# A computed minibinder for the toxin VapC: two helices against a small helical face

Target, ribonuclease VapC from Verrucomicrobiota: MIHLDTNILIDLVTAHPPQVAVIREWLEEGKILTVSAVAWSEFLNGPHTLTQKDAVRAILQGGVRPFDEDHAEQASRLFHQTGRRRGSHADCMIAAAALCAREPVATRNIKDFERFIPYGLLLERVPTISDIP

Starting design, an 87-residue minibinder: MIKKKYRKQLEKLIKKIEKAGPDDPIGKIIIKLVRKLLEGEMSARQLYAAVKLVLRFMENDDMKELMMDLLDVLDEMEEEEERERRR

Backbone model:
Amino acid sequence: MIHLDTNILIDLVTAHPPQVAVIREWLEEGKILTVSAVAWSEFLNGPHTLTQKDAVRAILQGGVRPFDEDHAEQASRLFHQTGRRRGSHADCMIAAAALCAREPVATRNIKDFERFIPYGLLLERVPTISDIP
Amino acid sequence: MIKKKYRKQLEKLIKKIEKAGPDDPIGKIIIKLVRKLLEGEMSARQLYAAVKLVLRFMENDDMKELMMDLLDVLDEMEEEEERERRR
């Protein structure tokens, strides 16, 4: 399964051209897309219509994953291990949920999530605009 | 409950999707969603939105044509539902 960060959920709604090919490839390879409740909450706060939210939910074959105590403890560990940076709480929670499940995260904010790789986080390759053929 | 005529059309579309791409993961997703619609777990409007989204990522022309046929059925269902609500 692939855990989607909030910015990839937005790419689904907008069908942003650089990401269309990546998302198509995931779907055609039979990859199961999922999202933690944290990233879902952030997505729902955006200016999306009910129609857009319904469409994204339908595509997420892994569904919206609950965030539990084990995830919270892992998020706290990641937060402290990465310097207790103000404003990084959501990233730590998203990474923790994926790390606990041993499943990769897909995000356009590679630099923000690279910090968690030393602690076992897997990142799914997401091409930049320069990687689009 | 979905009217019998639409249920028959949706079941035929499921079979056509399976025939056009029996191992196509996108086709399998759509069939699962159509089954949810038939079971009352999803509205025609919700499925319409999902199909429109999937079309943006689809390259197979035969499958695209089937998705357009599915959208037509869903449009008819929504229009009929709208008329009945106004009565």

## The site and the starting contacts

VapC proteins are the toxin half of bacterial toxin–antitoxin pairs, and they act by cutting RNA. The binder lies against a face of the target built mostly from helices. One side of that face runs from Leu12 to Gly30, with greasy residues (Leu12, Val20, Ile23, Leu27) bordered by charged ones (Arg24, Glu28, Glu29). The other side, Thr51 to Gln61, is lined with small alanines and Ile59.

The starting design meets this face with two helices. From binder helix 2, Pro25 and Ile26 reach target residues Leu27 to Gly30, while Ile29 touches Gln61 and Leu33 touches Ala58. From binder helix 3, Gln46, Ala49 and Leu53 cover Asp54, Thr51, Ala55 and Ile59. Further along, Arg56 and Phe57 sit over the stretch from Leu12 to Arg24, and Glu59, in the loop that follows, pairs with Arg24.

Nothing described here has been made or tested in a laboratory: the structures are computed, and every statement about binding is a prediction. Each variant is compared with the template, meaning the best design so far, and replaces it only if it is predicted to bind more tightly.

## Along helix 2 and helix 3

The first variant has glutamine in place of Lys36, on binder helix 2. It is predicted to bind about as tightly as the template, which stays as it was. Neither side chain has a steady contact with the target, so swapping a charged group for a neutral polar one probably matters little here. Elsewhere, the binder's Arg56 side chain gains a hydrogen bond to the backbone of target Leu12, with no visible benefit.

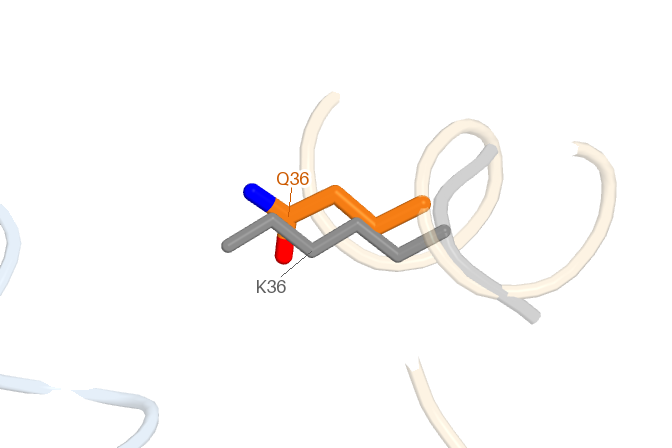
Glutamine (orange) in place of Lys36 (gray) on the binder, with no target residue (blue when present) close enough to be drawn. These views use one predicted model apiece and draw its polar contacts as dashes; some don't hold up in repeat predictions, and the text doesn't count them.

The next edit is alanine in place of Ile26, also on helix 2. This variant is predicted to bind more weakly, and the template is kept. Ile26 rests against target Leu27. The variant's computed complex is too uncertain to read contacts from, but alanine is much smaller, and a loss of greasy surface beside Leu27 is a likely reason.

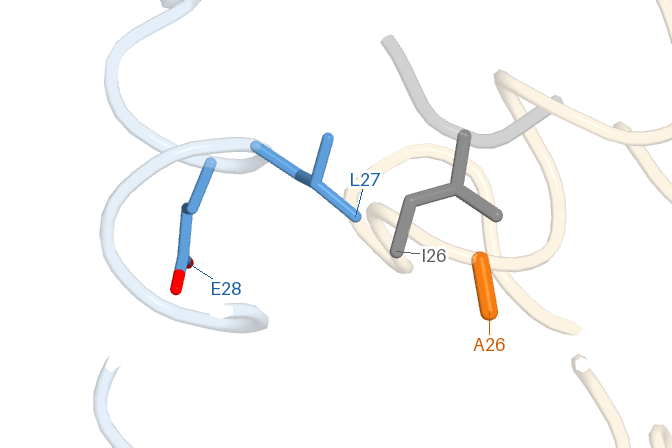
Alanine in place of Ile26, near target residues Leu27 and Glu28.

Three edits come together in the following variant: isoleucine in place of Ala50 and methionine in place of Leu53, both on helix 3, and aspartate in place of Glu59 in the loop. It is predicted to bind more weakly, so the template does not change. In the template, Ala50 only grazes Ala55, Ala58 and Ile59, Leu53 sits against Ala55 and Ile59, and Glu59 forms a salt bridge with Arg24 despite lying near the like-charged Glu28. The new contacts cannot be read reliably. Extra bulk at position 50 may be a problem, but the edits cannot be separated.

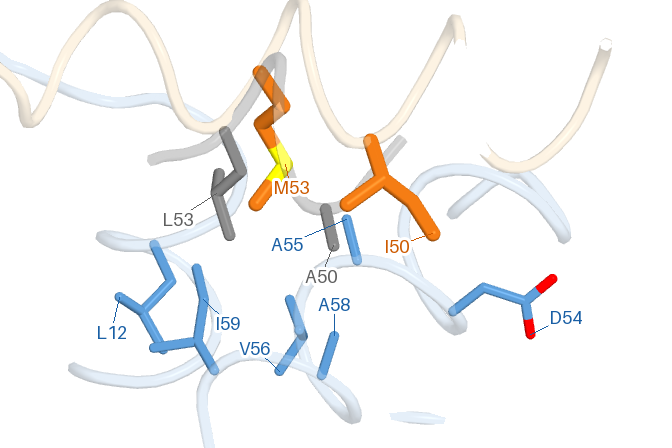
Methionine in place of Leu53 and isoleucine in place of Ala50, near target residues Asp54, Ala55, Ala58 and Ile59.

Another triple variant carries glutamate in place of Ile29 and leucine in place of Lys32, on helix 2, with leucine in place of Arg56 on helix 3. Weaker binding is predicted, and the template stands. Ile29 had touched target Gln61, Lys32 had come near the same residue, and the Arg56 side chain had bonded to the backbone of Val13 while lying against Ala15. Again the modelled complex is too unsure to show what replaces these. Leucine cannot make arginine's hydrogen bond, which may contribute, though no single edit can be blamed.

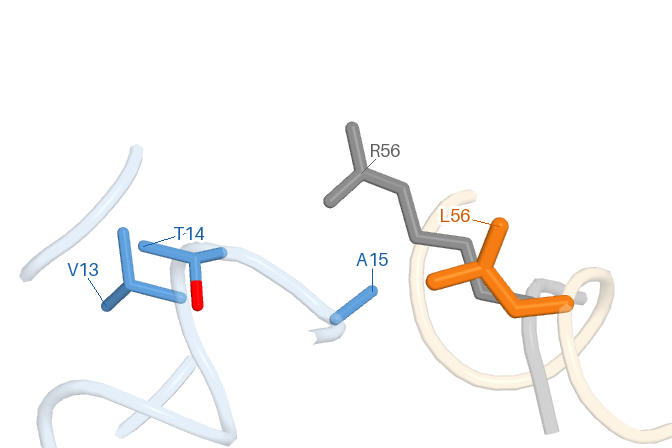
Leucine in place of Arg56, with the variant laid onto the earlier design's pose, near target residues Val13, Thr14 and Ala15.

## Phe57, Ile29 and their neighbors

Now leucine in place of Phe57, near the end of helix 3. The variant is predicted to bind about as tightly as the template, which is retained. That is surprising from the contacts: Phe57 touches target Leu12, Val20, Ile23 and Arg24, and its backbone hydrogen-bonds to Arg24, whereas Leu57 keeps only Val20. The contacts do not explain why so little changes.

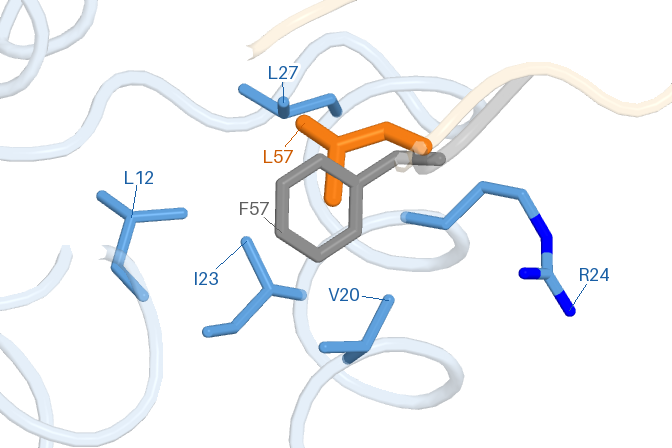
Leucine in place of Phe57, near target residues Leu12, Val20, Ile23, Arg24 and Leu27.

With leucine in place of Ile29, midway along helix 2, the variant is predicted to bind far more tightly and becomes the new template. The local contact is unchanged, since both side chains rest on target Gln61. The differences appear on helix 3: Leu53 now reaches Val13, and Phe57 adds Ala15 and Leu27, while Arg56 gives up its bond to the Val13 backbone. Leucine and isoleucine are equally greasy and differ only in shape, so a slightly better fit between the two surfaces is a reasonable inference.

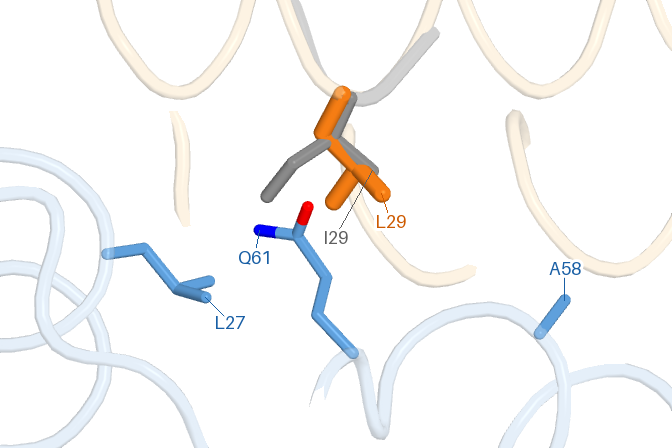
Leucine in place of Ile29, near target residues Leu27, Ala58 and Gln61.

On this template, methionine in place of Phe57 gives a variant predicted to bind far more weakly, and it is set aside. Met57 still touches Val20, Ile23, Arg24 and Leu27, but loses Leu12, Ala15 and the backbone hydrogen bond to Arg24. Nearby, Leu53 lets go of Val13 and Val54 of Ile59. A flexible chain may fill this spot less well than a flat ring. Yet leucine lost similar contacts on the earlier template at no predicted cost, so contacts alone do not settle the matter.

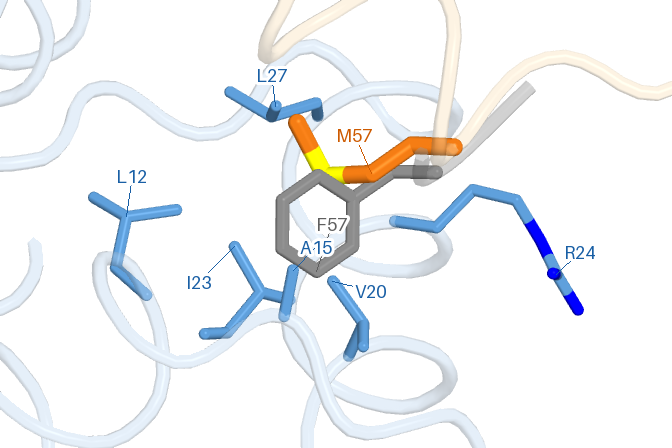
Methionine in place of Phe57, near target residues Leu12, Ala15, Val20, Ile23, Arg24 and Leu27.

Valine in place of Ala49, on the face of helix 3 that meets the target, is predicted to make binding far weaker. The template is unchanged. Both side chains touch target Thr51 and Ala55, so the list of contacts offers no explanation. Valine is the larger of the two, and a lack of spare room is the simplest guess.

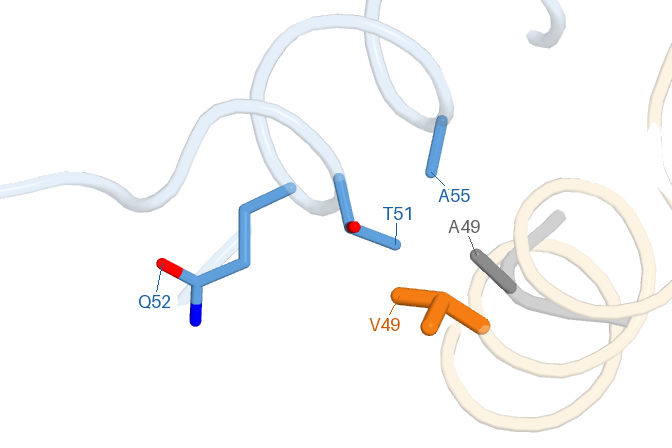
Valine in place of Ala49, near target residues Thr51, Gln52 and Ala55.

The next variant combines tyrosine in place of Pro25, at the start of helix 2, with glutamate in place of Ala50 and lysine in place of Phe57, both on helix 3. It is predicted to bind far more weakly, and the template remains. Pro25 had rested on Glu28 and Gly30, Ala50 had skimmed the alanines, and Phe57 had covered the greasy patch from Leu12 to Leu27. No dependable contacts emerge for the replacements. Charge placed against greasy surface at position 57 is a plausible cause, but the three edits share the result.

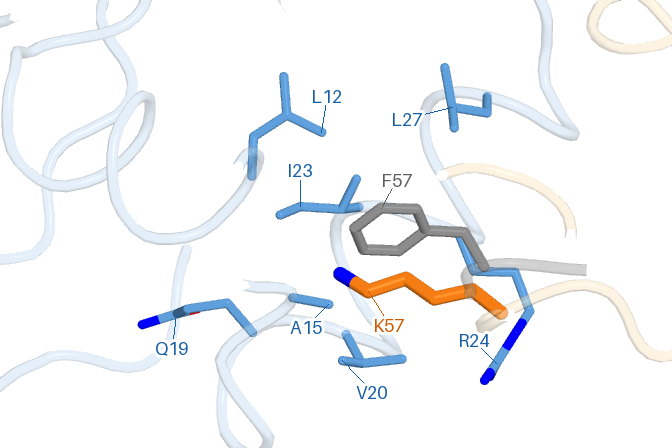
Lysine in place of Phe57, with the variant laid onto the earlier design's pose, near target residues Leu12, Ala15, Val20, Ile23, Arg24 and Leu27.

Then comes tyrosine in place of Phe57. This variant is predicted to bind more tightly, and it is the new template. Tyr57 keeps every contact of the phenylalanine, including the backbone bond to Arg24, and its side chain adds a hydrogen bond to the backbone of Leu12. The ring is retained and a polar group finds a partner, which probably accounts for the gain.

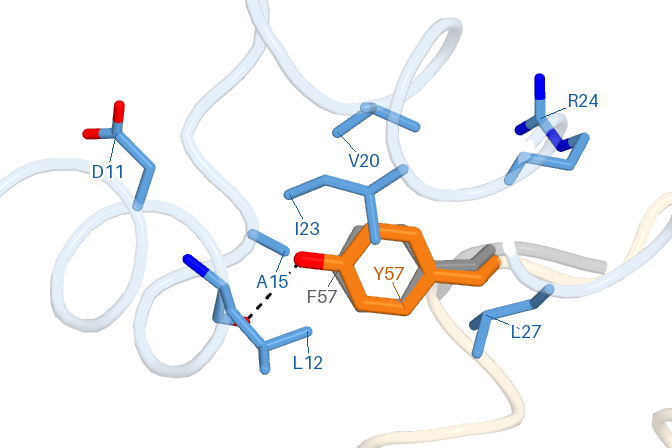
Tyrosine in place of Phe57, near target residues Asp11, Leu12, Ala15, Val20, Ile23, Arg24 and Leu27.

## The Leu27 to Gly30 edge and the loop

Back on helix 2, valine in place of Ile26 is predicted to bind about as tightly as the template, so nothing is carried forward. Val26 still rests on target Leu27. Valine is shorter than isoleucine but branches at the same point beside the backbone, and that shared shape may be what counts.

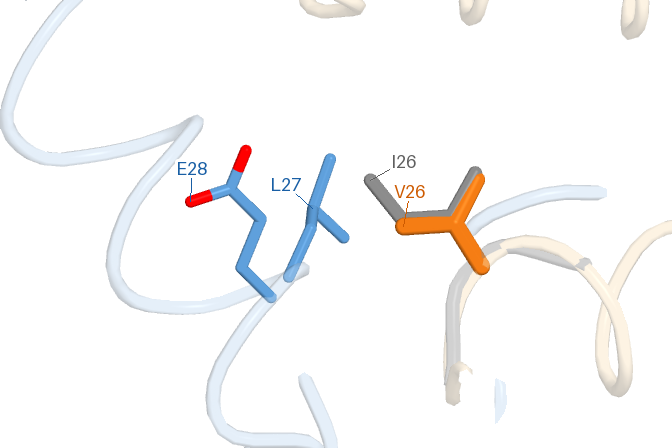
Valine in place of Ile26, near target residues Leu27 and Glu28.

Leucine in place of Ile26 is predicted to bind more weakly, and the template is kept. The contact with Leu27 survives, so contact alone does not explain the loss. Leucine matches isoleucine in size but branches one carbon further out; like alanine, it lacks the branch that isoleucine and valine share.

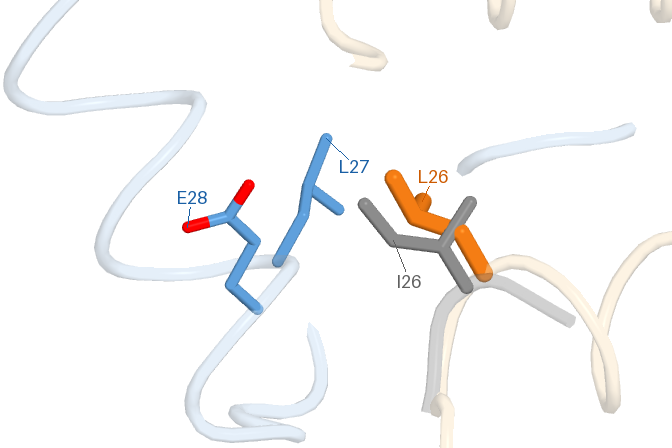
Leucine in place of Ile26, near target residues Leu27 and Glu28.

A triple variant has glutamine in place of Pro25 and glutamine in place of Lys36, on helix 2, plus arginine in place of Glu59 in the loop. It is predicted to bind more tightly and becomes the template. Gln25 touches Glu29 as well as Glu28 and Gly30. Gln36 still meets nothing steadily. Arg59 now lies near the like-charged Arg24 but forms a salt bridge with Glu28, reversing the earlier pairing. Lys32 also gains contact with Gln61, and Met42 with Ala58. Positive charge suits the acidic Glu28, though the gain belongs to the set; the Lys36 edit made no difference alone on the starting design.

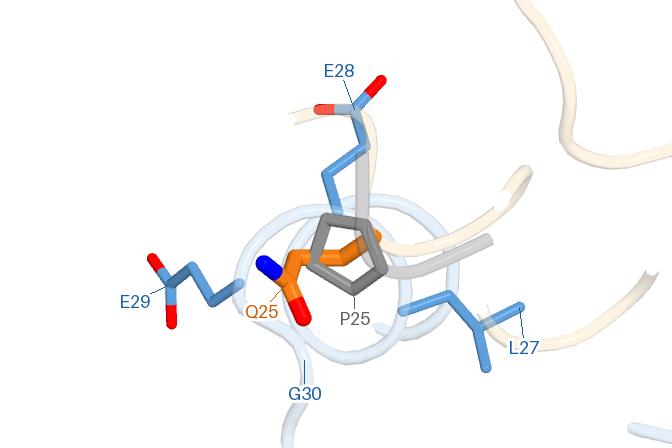
Glutamine in place of Pro25, near target residues Leu27, Glu28, Glu29 and Gly30.

Methionine in place of Lys32, serine in place of Met42 and leucine in place of Arg59 make up the following variant. Its predicted binding is weaker, and the template stays. Met32 still touches Gln61 but loses lysine's hydrogen bond to it, Ser42 no longer reaches Ala58, and Leu59 rests on Arg24 without the salt bridge to Glu28. The loss of polar and charged pairing fits the result, with the share of each edit unknown.

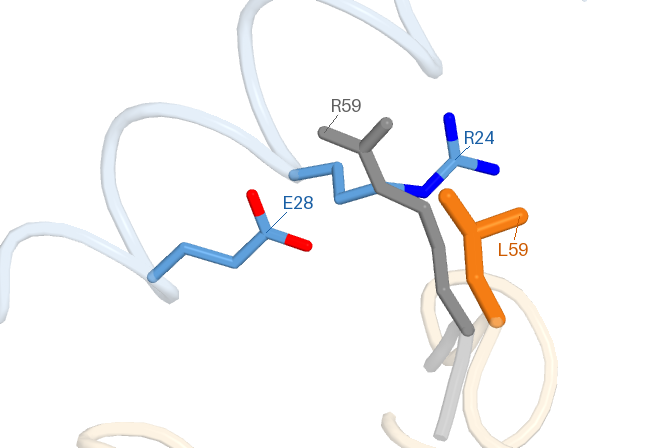
Leucine in place of Arg59, near target residues Arg24 and Glu28.

## Across both helices

The next three edits are isoleucine in place of Leu33 on helix 2, and glutamate in place of Gln46 and glycine in place of Ala50 on helix 3. Together they are predicted to bind far more weakly, and the template is retained. The binder shifts on the target. Ile33 loses Ala58, Glu46 loses both its contact with Asp54 and the side-chain hydrogen bond to that residue's backbone, and Gly50 only skims Thr51 and Ala55. Leu29 and Val54 pick up new neighbors, but Gln25 loses all of its own. Glutamate would face the like charge of Asp54, a possible reason for the shift, though not one this variant isolates.

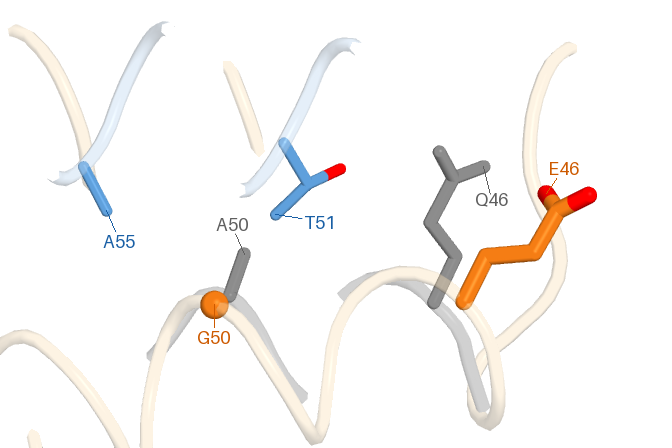
Glutamate in place of Gln46 and glycine in place of Ala50, with the old binder laid onto the new pose, near target residues Thr51 and Ala55.

Asparagine in place of Gln25, leucine in place of Ile26 and histidine in place of Leu33, all on helix 2, give a variant predicted to bind more weakly. The template does not change. There are gains: the side chains of Asn25 and His33 bond to the backbones of Glu28 and Ala58, and Arg45 forms a salt bridge with Asp54. Against these, Asn25 loses Glu29, Leu26 loses Glu28, Lys32 loses Gln61 and Met42 loses Ala58. The new polar bonds evidently do not make up for the rest, and leucine at position 26 was already unfavorable alone.

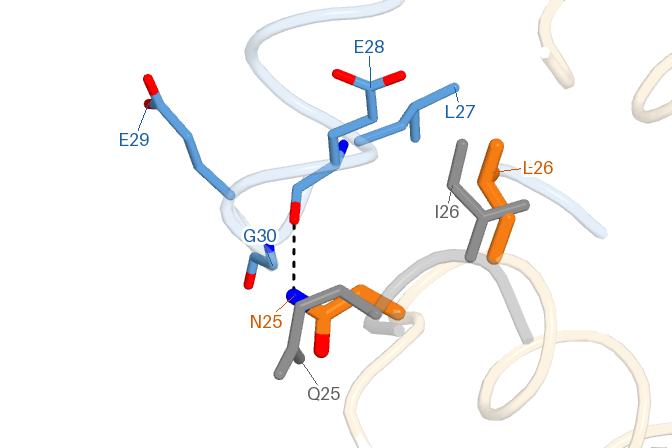
Asparagine in place of Gln25 and leucine in place of Ile26, near target residues Leu27, Glu28, Glu29 and Gly30.

On helix 3, lysine in place of Ala50, arginine in place of Leu53 and arginine in place of Tyr57 form one variant. Far weaker binding is predicted, and the template is kept. Leu53 had covered Val13, Ala55 and Ile59, and Tyr57 the patch from Leu12 to Leu27. The variant's own contacts are too uncertain to describe. Three positive charges on a largely greasy surface, with Arg24 nearby, are a likely cause as a group.

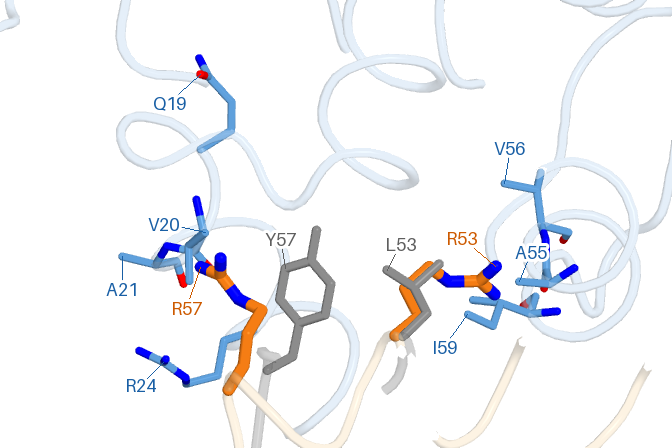
Arginine in place of Tyr57 and arginine in place of Leu53, with the variant laid onto the earlier design's pose, near target residues Val20, Arg24, Ala55 and Ile59.

Serine in place of Gln25, arginine in place of Lys32 and alanine in place of Leu33, again on helix 2, are predicted to bind more weakly together, so the template stands. Ser25 bonds through its side chain to the backbones of Glu28 and Gly30 but no longer touches Glu29. Arg32 keeps the hydrogen bond to Gln61, while Ala33 does not reach Ala58. Smaller side chains at 25 and 33 leave less contact, which probably matters more than the added bonds.

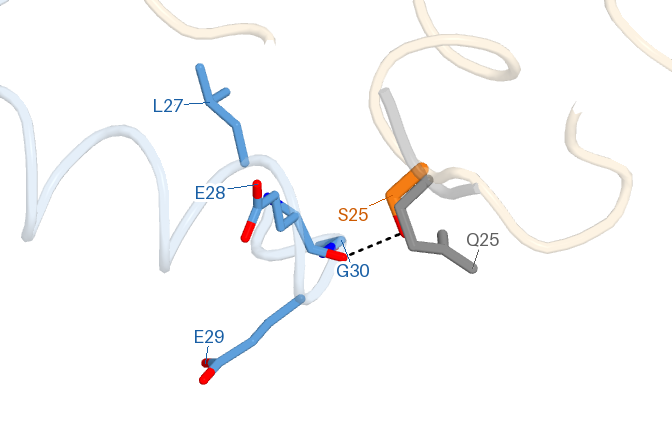
Serine in place of Gln25, near target residues Leu27, Glu28, Glu29 and Gly30.

## The final design

The best design overall is the template formed by the Pro25, Lys36 and Glu59 edits, which also carries Leu29 and Tyr57. It is predicted to bind far more tightly than the starting design.

Final design: MIKKKYRKQLEKLIKKIEKAGPDDQIGKLIIKLVRQLLEGEMSARQLYAAVKLVLRYMRNDDMKELMMDLLDVLDEMEEEEERERRR

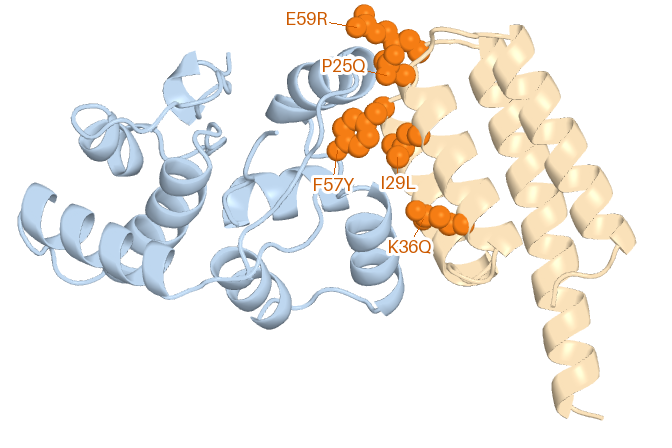
The whole final complex, with the target pale blue, the binder pale orange and the side chains that differ from the start as orange spheres.

## What this target wants from a binder

The predictions favor an aromatic residue at position 57, over the patch from Leu12 to Leu27. Tyrosine does best, adding a bond to the Leu12 backbone; methionine is far worse, and lysine and arginine appear only in variants that fare badly. Leucine was tolerated on the starting design, so the rule is not absolute.

On helix 2, position 29 favors leucine over isoleucine, while position 26, against Leu27, favors isoleucine or valine over leucine or alanine. Position 33 seems to want leucine to reach Ala58, and position 32 a lysine beside Gln61, although their replacements were tried only in company.

On helix 3, position 49 should stay alanine, since even valine is costly. Alanine at 50, leucine at 53 and glutamine at 46 look worth keeping, with the same caution about grouped edits.

At the charged edge, glutamine at 25 and arginine at 59 suit Glu28 and its neighbors, but they earned their place together. Position 36 touches nothing and is free to vary, at least between lysine and glutamine. Above all, the predictions advise against charge on the greasy patch, added bulk beside the target's alanines, and trading well-placed greasy contact for an extra hydrogen bond.